# A nanobody against a kinase inhibitor, edit by edit

Target, a kinase inhibitor (possibly a single domain of it): MKKVIVLAAVIFVAANYISAKETGGGDMEITSPTFKHNEYIPAKYTCEGQDINPELVITGVPEGSKSLALIMDDPDAPIGVWVHWVVFDIPIVSRIAENSVPGKLGITNSGKKDYHGPCPPSGVHHYFFKIYALDAQLNLKEGITKGQLEKAMQGHIVAQAELLGLYKRK

Starting binder, a nanobody (VHH): QVQLVESGGGLVQAGGSLRLSCAASGSTSGLAFMGWYRQAPGKERELVAAILIVLKETYYADSVKGRFTISRDNAKNTVYLQMNSLKPEDTAVYYCAAFSADRKLWYWGQGTQVTVSS

Backbone model:
């Protein structure tokens, strides 16, 4: 019975290749073990702490995806949008470790290729960790902007999801 | 430490002009943002104009667009706000603000009063 199951698993893998749904978007999720969606980001991950990226967990990445991209930004900034993290050509992984460089880095509004954590000048701001599953590697140079990454992703996005965190400086 | 010193405020009649200066000194490497906020009595502090230093982009609040111009002297780490066609509603304390990406901190000047009489 286990050998028949193994043969069925081989056939299932081949049939899964044929029948796999690239229907994507609504099943992909990004979460963090350190804060829930629409909750405060711990100070550790902000300018009031170690200013390192939190651990992120990614599930439901569509089969056939070739890379991930991540954009963290704050649309509550007085200038419009403040870009906090730009990462692309991330390997297909289910976890981004805390304090890591999971792919190639773009430039943030800090003027650096970095994770630049929440540091609102005043009030409570919304921080979106946006994850994208792509059907290609982009193979761009490091130091690209959010806008350049978004332009390069056009036509390649097979799924996306977001995690929302809040932050207010003490 | 970054120190911000504003100058150029004062009293002016409506329709007049003022030029504010903000000199940054100290550990000024890694500044990513310099700009002007203002606060009228009983109101929240609002961003007026800003320069993203590395990205070389400028921002203006809708209320001042076309009347105010922000500029930067790179050699002196000084930001200017040219305020033309001033209105009584421009009356406020104007604060210089900066963000250091190296220090991961916001810095504020002490403010300079701008008063526009009708």
């Amino acid at each position: 019975m286990k050998k028949v199951i193994v043969l069925a698993a081989v056939i299932f893998v081949a049939a899964n290749y044929i029948s796999a749904k690239e229907t994507g978007g609504g099943d992909m999720e990004i979460t963090s073990p350190t804060f829930k969606h629409n909750e405060y980001i711990p100070a550790k991950y902000t300018c009031e702490g170690q200013d390192i990226n939190p651990e992120l967990v990614i599930t439901g990445v569509p089969e056939g995806s070739k890379s991930l991209a991540l954009i963290m930004d704050d649309p509550d900034a007085p200038i419009g949008v403040w870009v906090h993290w730009v990462v692309f050509d991330i390997p297909i992984v289910s976890r981004i470790a805390e304090n890591s460089v999971p792919g190639k880095l773009g430039i943030t509004n800090s003027g650096k290729k970095d994770y630049h954590g929440p540091c609102p000048p005043s009030g409570v701001h919304h921080y979106f960790f946006k994850i994208y599953a792509l059907d290609a590697q982009l193979n761009l140079k490091e130091g690209i902007t959010k806008g350049q990454l978004e332009k390069a992703m056009q036509g390649h996005i097979v799924a996306q999801a977001e995690l929302l965190g809040l932050y207010k400086r003490k | 430490q970054v120190q911000l010193v504003e100058s150029g405020g004062g009293l002016v009649q409506a329709g007049g002009s003022l030029r504010l200066s903000c000199a940054a000194s100290g550990s000024t490497s890694g500044l990513a943002f310099m700009g002007w906020y203002r606060q009228a009595p009983g109101k929240e502090r609002e961003l007026v104009a800003a320069i993203l230093i590395v990205l070389k982009e400028t921002y203006y609040a809708d209320s001042v667009k076309g009347r105010f111009t922000i500029s930067r002297d790179n050699a002196k780490n000084t930001v200017y706000l040219q305020m033309n066609s001033l209105k009584p509603e421009d009356t406020a304390v104007y604060y210089c603000a900066a963000f250091s990406a190296d220090r991961k901190l916001w810095y504020w000047g002490q403010g300079t009063q701008v008063t526009v009489s009708s």

The site consists mostly of loops, with target Trp82 on a strand. In the starting model, binder Phe33, Leu52 and Phe99 surround that tryptophan, and binder Leu47, Leu52 and Tyr59 cover the target's nonpolar Pro78–Ile79 loop. All three of the nanobody's binding loops (CDRs) meet the target stretch from Ile107 to Lys112, and CDR3 also reaches target Asp51, His116, Cys119 and Pro121.

Numbering is sequential along each chain and follows no antibody scheme. Every structure and binding outcome here is a computed prediction, not a measurement. Each step edits the incumbent, the best design so far, and is compared with it.

## Around target Ser110, Lys112, Asp51 and Trp82

Step 1 combines A32N, Y59M and D102Y, and in predicted binding this set falls far below the incumbent. Beforehand, binder Ala32 rests against target Ser110, binder Tyr59 lies on target Ile79, and binder Asp102 forms a salt bridge with target Lys112. The variant cannot be placed reliably, so its contacts are unknown. It enlarges a small residue, replaces a ring and removes a charge, and the loss cannot be assigned among these changes.

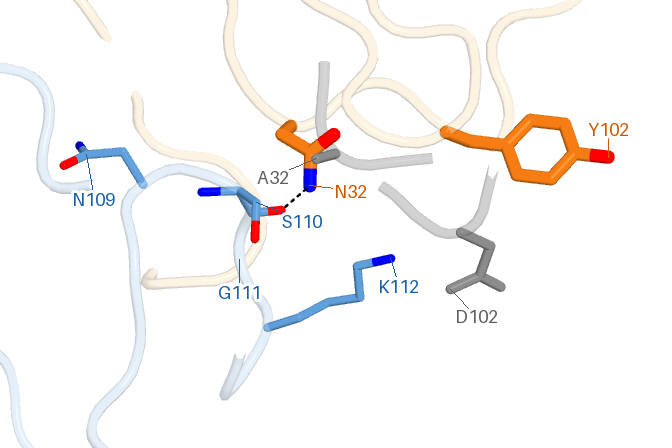
A32N and D102Y near target Asn109 to Lys112, with old side chains in gray, new ones in orange and target residues in blue. Dashes in these pictures mark polar contacts in a single prediction; the text goes by what most predictions agree on, which may be fewer bonds.

In step 2, the binder with A32H is predicted to underperform the incumbent by a wide margin. An imidazole ring replaces the CDR1 methyl group that touches target Ser110, and no dependable binding arrangement emerges. The likely reading is that histidine needs more room than this loop leaves.

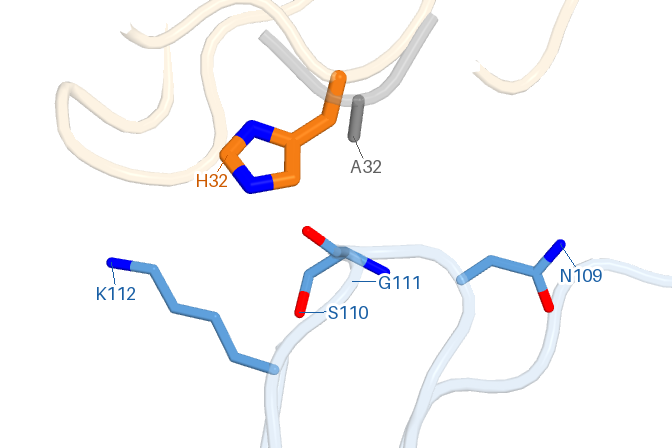
A32H beside target Asn109, Ser110, Gly111 and Lys112.

Step 3 brings L55N, Y59F and K104W, and the computed outcome for target engagement is a large loss. In the incumbent, binder Leu55 sits against target Ile107 and Asn109, binder Tyr59 against target Ile79, and binder Lys104 pairs with target Asp51. Asparagine offers less nonpolar surface, phenylalanine lacks a hydroxyl, and tryptophan cannot form a salt bridge. With the variant's position uncertain, none can be singled out.

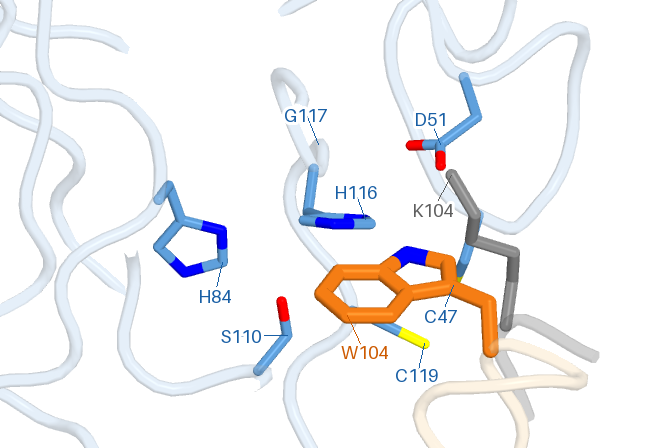
K104W among target residues including Cys47, Asp51, His116 and Cys119.

Step 4 evaluates F33Y, F99A and K104R, which together badly hurt modelled binding. Binder Phe33 and Phe99 originally both touch target Trp82, and Phe99 also meets target His116 and Cys119. The edits add a hydroxyl to one ring, remove the other and reshape the partner of target Asp51. A hollow in the aromatic cluster is plausible, but there is no trustworthy complex to confirm it.

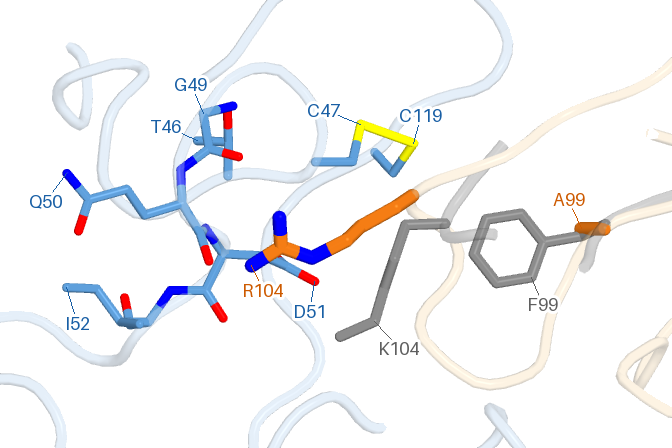
K104R and F99A, with the variant laid onto the earlier design's pose, near target residues including Cys47, Asp51 and Cys119.

Once D102E is made in step 5, the predicted interaction stays about as strong as the incumbent's. Binder Asp102 forms a salt bridge with target Lys112, whereas the longer glutamate only grazes it. This suggests the bridge contributes little, as is common for charge pairs that compete with water. The edit is not carried forward.

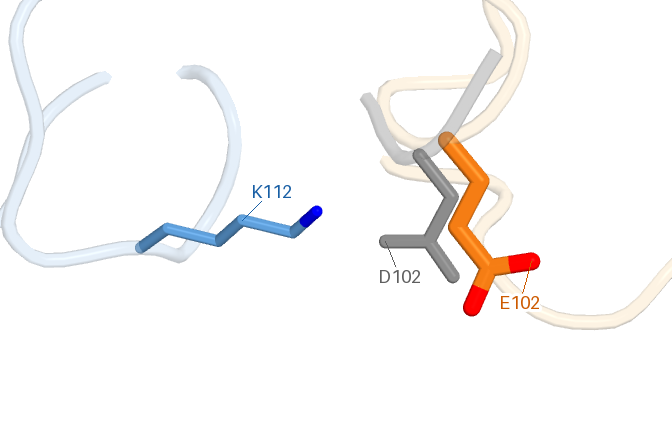
D102E beside target Lys112.

Step 6 is A32S, which ranks below the incumbent in predicted binding. Serine touches target Ser110 just as alanine does, so the contacts alone do not explain the drop. Its hydroxyl may give up water without gaining a good partner. Together with the histidine result, this points to a preference for a small, nonpolar residue at binder position 32.

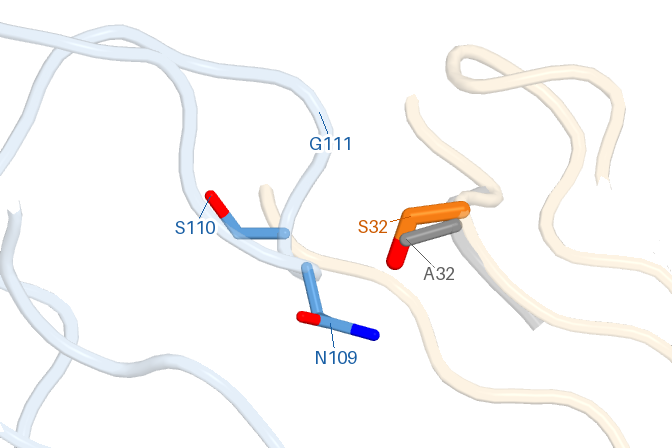
A32S next to target Asn109, Ser110 and Gly111.

In step 7, the binder with F33I, V54T and K104R is expected to bind far more weakly than the incumbent. The edits remove an aromatic neighbour of target Trp82, add a hydroxyl beside target Gly111 and alter the cation facing target Asp51. The modelled placement is too doubtful to give new contacts. K104R also appears in step 4, but neither step isolates it. The starting design remains the incumbent.

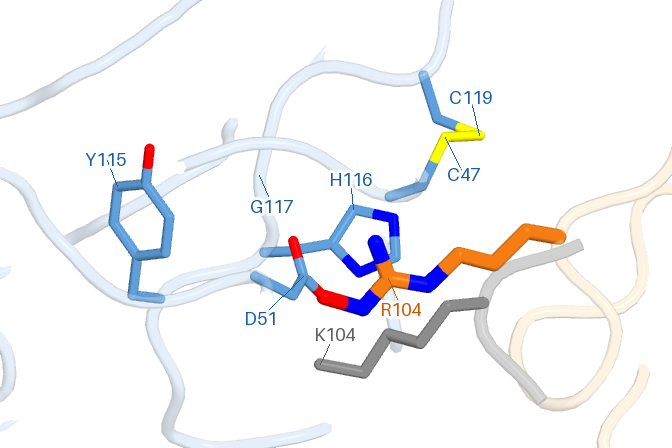
K104R near target Cys47, Asp51, Tyr115, His116, Gly117 and Cys119.

## CDR2 on the target's Pro78–Ile79 loop

Step 8 makes Y59F alone, and the predicted outcome for engagement is an improvement. The binder's ring lies against target Ile79 before and after, and only the hydroxyl is removed. A less polar ring may suit this proline and isoleucine surface, although the unchanged contact does not establish why. The result also suggests that the loss in step 3 involves the other edits made there. Y59F is carried forward in the new incumbent.

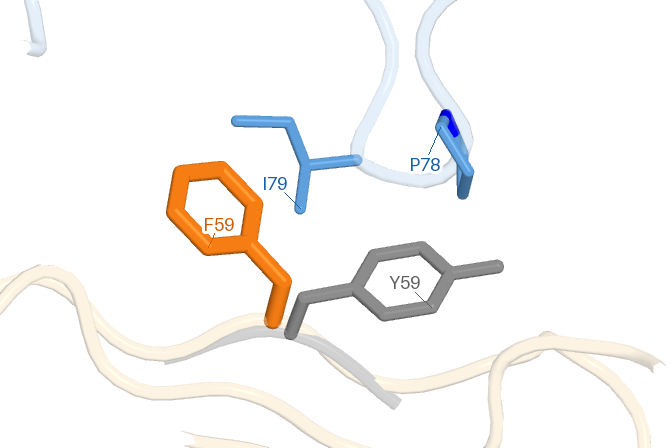
Y59F beside target Pro78 and Ile79.

## CDR3 near target Asp51 and His116, and the edge of CDR1

Once K104R is made in step 9, the modelled interaction is weakened. In this incumbent, binder Lys104 lies against target Cys47 and Asp51 and forms a salt bridge with Asp51. Arginine keeps all of this and adds a bridge to target Asp114, so the contacts do not account for the loss. Its broader guanidinium group may be harder to accommodate. An extra salt bridge in a model need not mean a better design, and lysine stays.

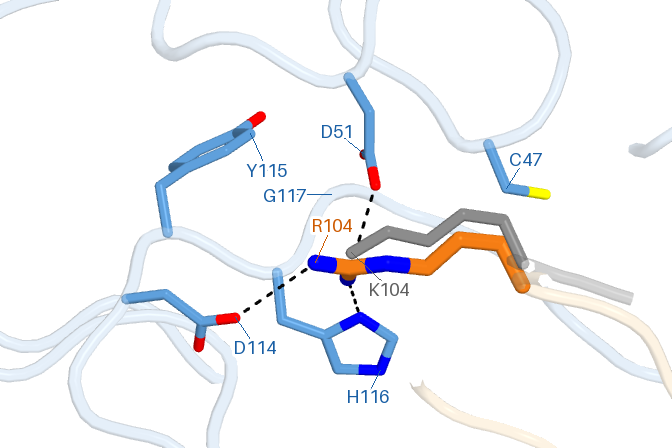
K104R with target residues including Cys47, Asp51, Asp114 and His116.

Step 10 is G30S, and its computed binding trails the incumbent's. Neither glycine nor serine at this CDR1 position keeps up any contact with the target, so the interface offers no direct explanation. Glycine permits backbone angles that other residues resist, and it may help shape the loop carrying binder Ala32 and Phe33.

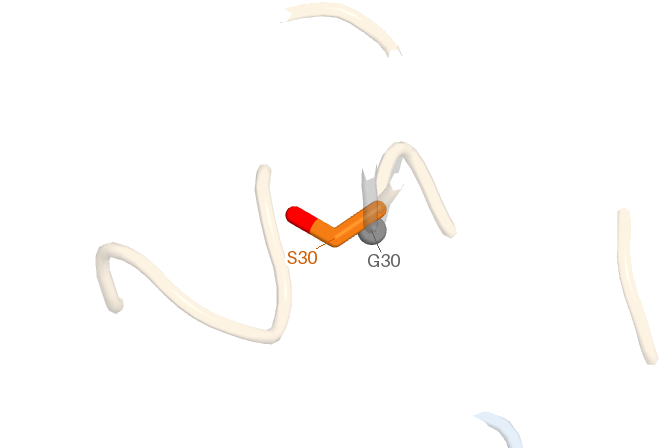
G30S, with no target residue close enough to be drawn.

In step 11, the binder with F99V is predicted to fall far short of the incumbent. Binder Phe99 here presses against target His116 and Cys119, while the valine variant finds no convincing fit on the target. Valine is also hydrophobic, so the ring's reach and flat face are probably what matter. That agrees with the loss in step 4, where F99A is among the edits.

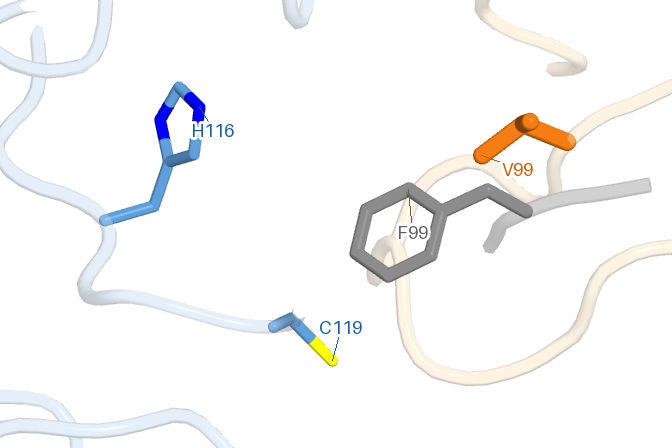
F99V beside target His116 and Cys119.

Step 12 joins G30S, F59Y and K104R, and the outcome for modelled engagement is a large loss. Binder Ser30 has no stable target contact, and binder Tyr59 still meets target Ile79. Binder Arg104 keeps the bridge to target Asp51 but loses the contact with target Cys47. These modest shifts hardly explain so large a drop. Each new residue is the less favored option in steps 8 to 10, so their costs may be accumulating.

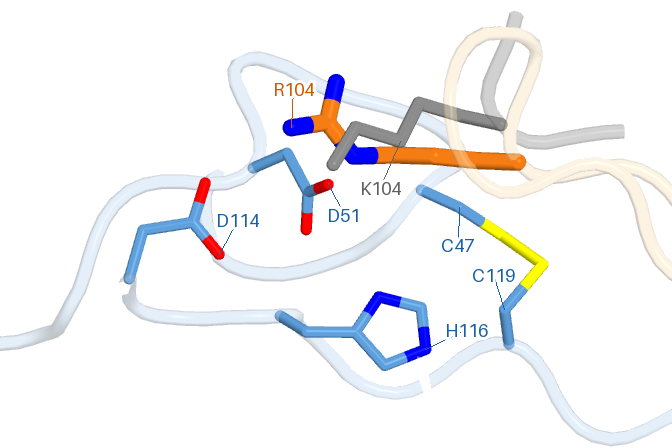
K104R near target Cys47, Asp51, Asp114, His116 and Cys119.

## CDR3 facing target Ser110 and Lys112

Step 13 evaluates A101G, D102E and L105R, which together help predicted binding. Binder Ala101 rests on target Ser110, whereas Gly101 only brushes target Ser110 and Lys112. Binder Glu102 trades the salt bridge to Lys112 for a faint touch, and binder position 105 makes no lasting target contact as either leucine or arginine. Elsewhere, binder Lys104 gains a bridge to target Asp114, and binder Trp106 comes against target Trp82 while binder Leu52 leaves it.

One interpretation is that CDR3 settles differently, perhaps through glycine's flexibility or arginine's affinity for water. No single edit can take the credit, though D102E alone makes little difference in step 5. All three pass into the new incumbent.

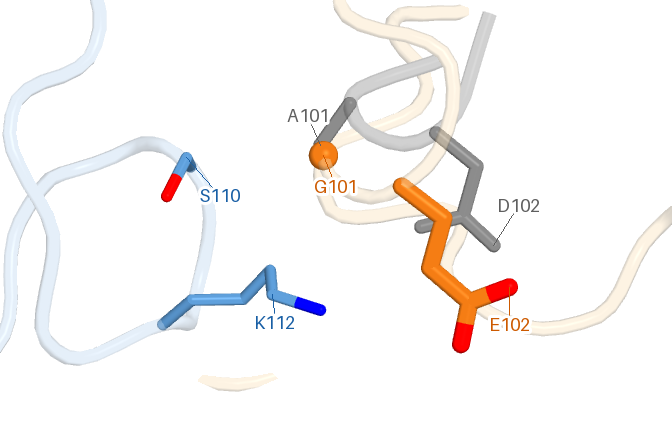
A101G and D102E beside target Ser110 and Lys112.

## Nonpolar contacts of CDR2 and CDR3

Once F59Y is made in step 14, the predicted interaction is preserved at about the incumbent's level. Either ring at binder position 59 lies against target Ile79. The advantage of phenylalanine in step 8 therefore seems to depend on the rest of the binder, and the contacts do not show why. The incumbent keeps Phe59.

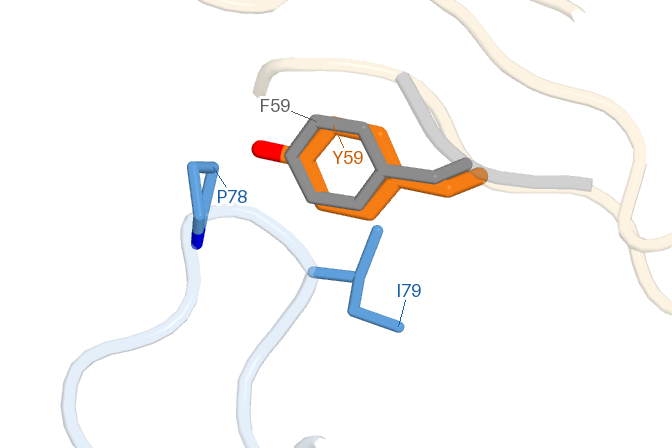
F59Y next to target Pro78 and Ile79.

Step 15 combines L55H, E102F and W106I, a set that stands far below the incumbent in computed binding. Beforehand, binder Leu55 contacts target Ile107 and Asn109, and binder Glu102 skims target Lys112. Binder Trp106 spans target Trp82, Cys119 and Pro121 and hydrogen-bonds to the Cys119 backbone. An isoleucine side chain offers neither that breadth nor a hydrogen-bond donor, and histidine makes position 55 more polar. The variant has no reliable bound structure, however, and any of the three edits could contribute.

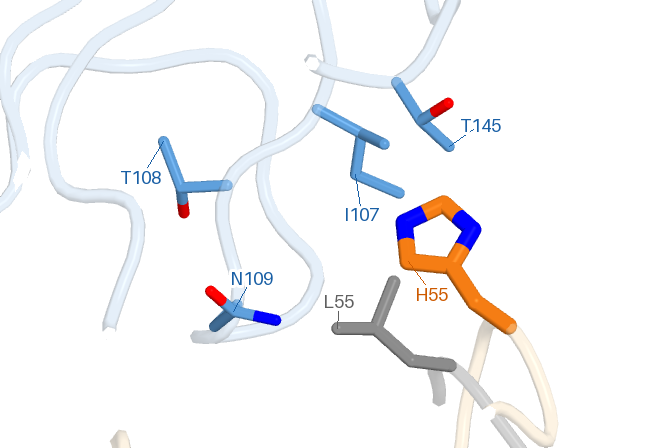
L55H near target Ile107, Thr108, Asn109 and Thr145.

## The whole interface

The best design is the one from step 13, carrying Y59F, A101G, D102E and L105R. Its predicted binding is far better than the starting design's, and its interface is modelled with moderate confidence.

Final binder: QVQLVESGGGLVQAGGSLRLSCAASGSTSGLAFMGWYRQAPGKERELVAAILIVLKETFYADSVKGRFTISRDNAKNTVYLQMNSLKPEDTAVYYCAAFSGERKRWYWGQGTQVTVSS

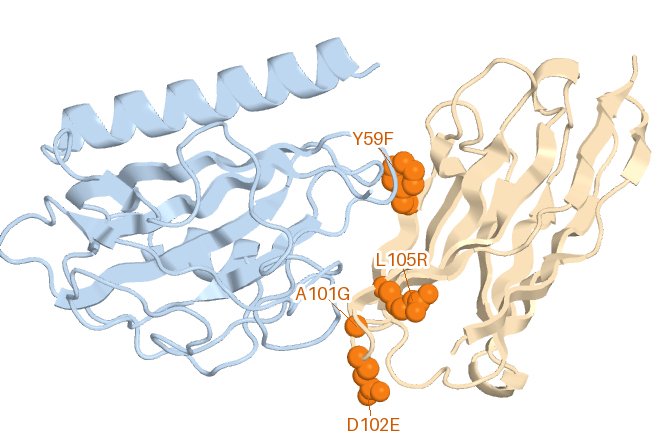
The whole final complex, with the target pale blue, the binder pale orange and side chains that differ from the start as orange spheres.

The predictions favor an aromatic centre, with binder Phe33, Phe99 and Trp106 around target Trp82 and the latter two reaching target Cys119. The evidence is most direct for Phe99, since the others change only alongside further edits. Around this centre, the best design keeps nonpolar binder residues: Leu47 on target Pro78, Leu52 and Phe59 on target Ile79, and Val54 and Leu55 along the target's Ile107–Gly111 stretch. At position 59, phenylalanine does at least as well as tyrosine.

The models also prefer alanine at binder position 32, glycine at 30, and lysine at 104 facing target Asp51 and Asp114. Binder Gly101, Glu102 and Arg105 are favored as a set, and a salt bridge to target Lys112 appears dispensable. The predictions argue against bulk or polarity at 32, serine at 30, arginine at 104, and replacing the ring at 99 with a smaller side chain.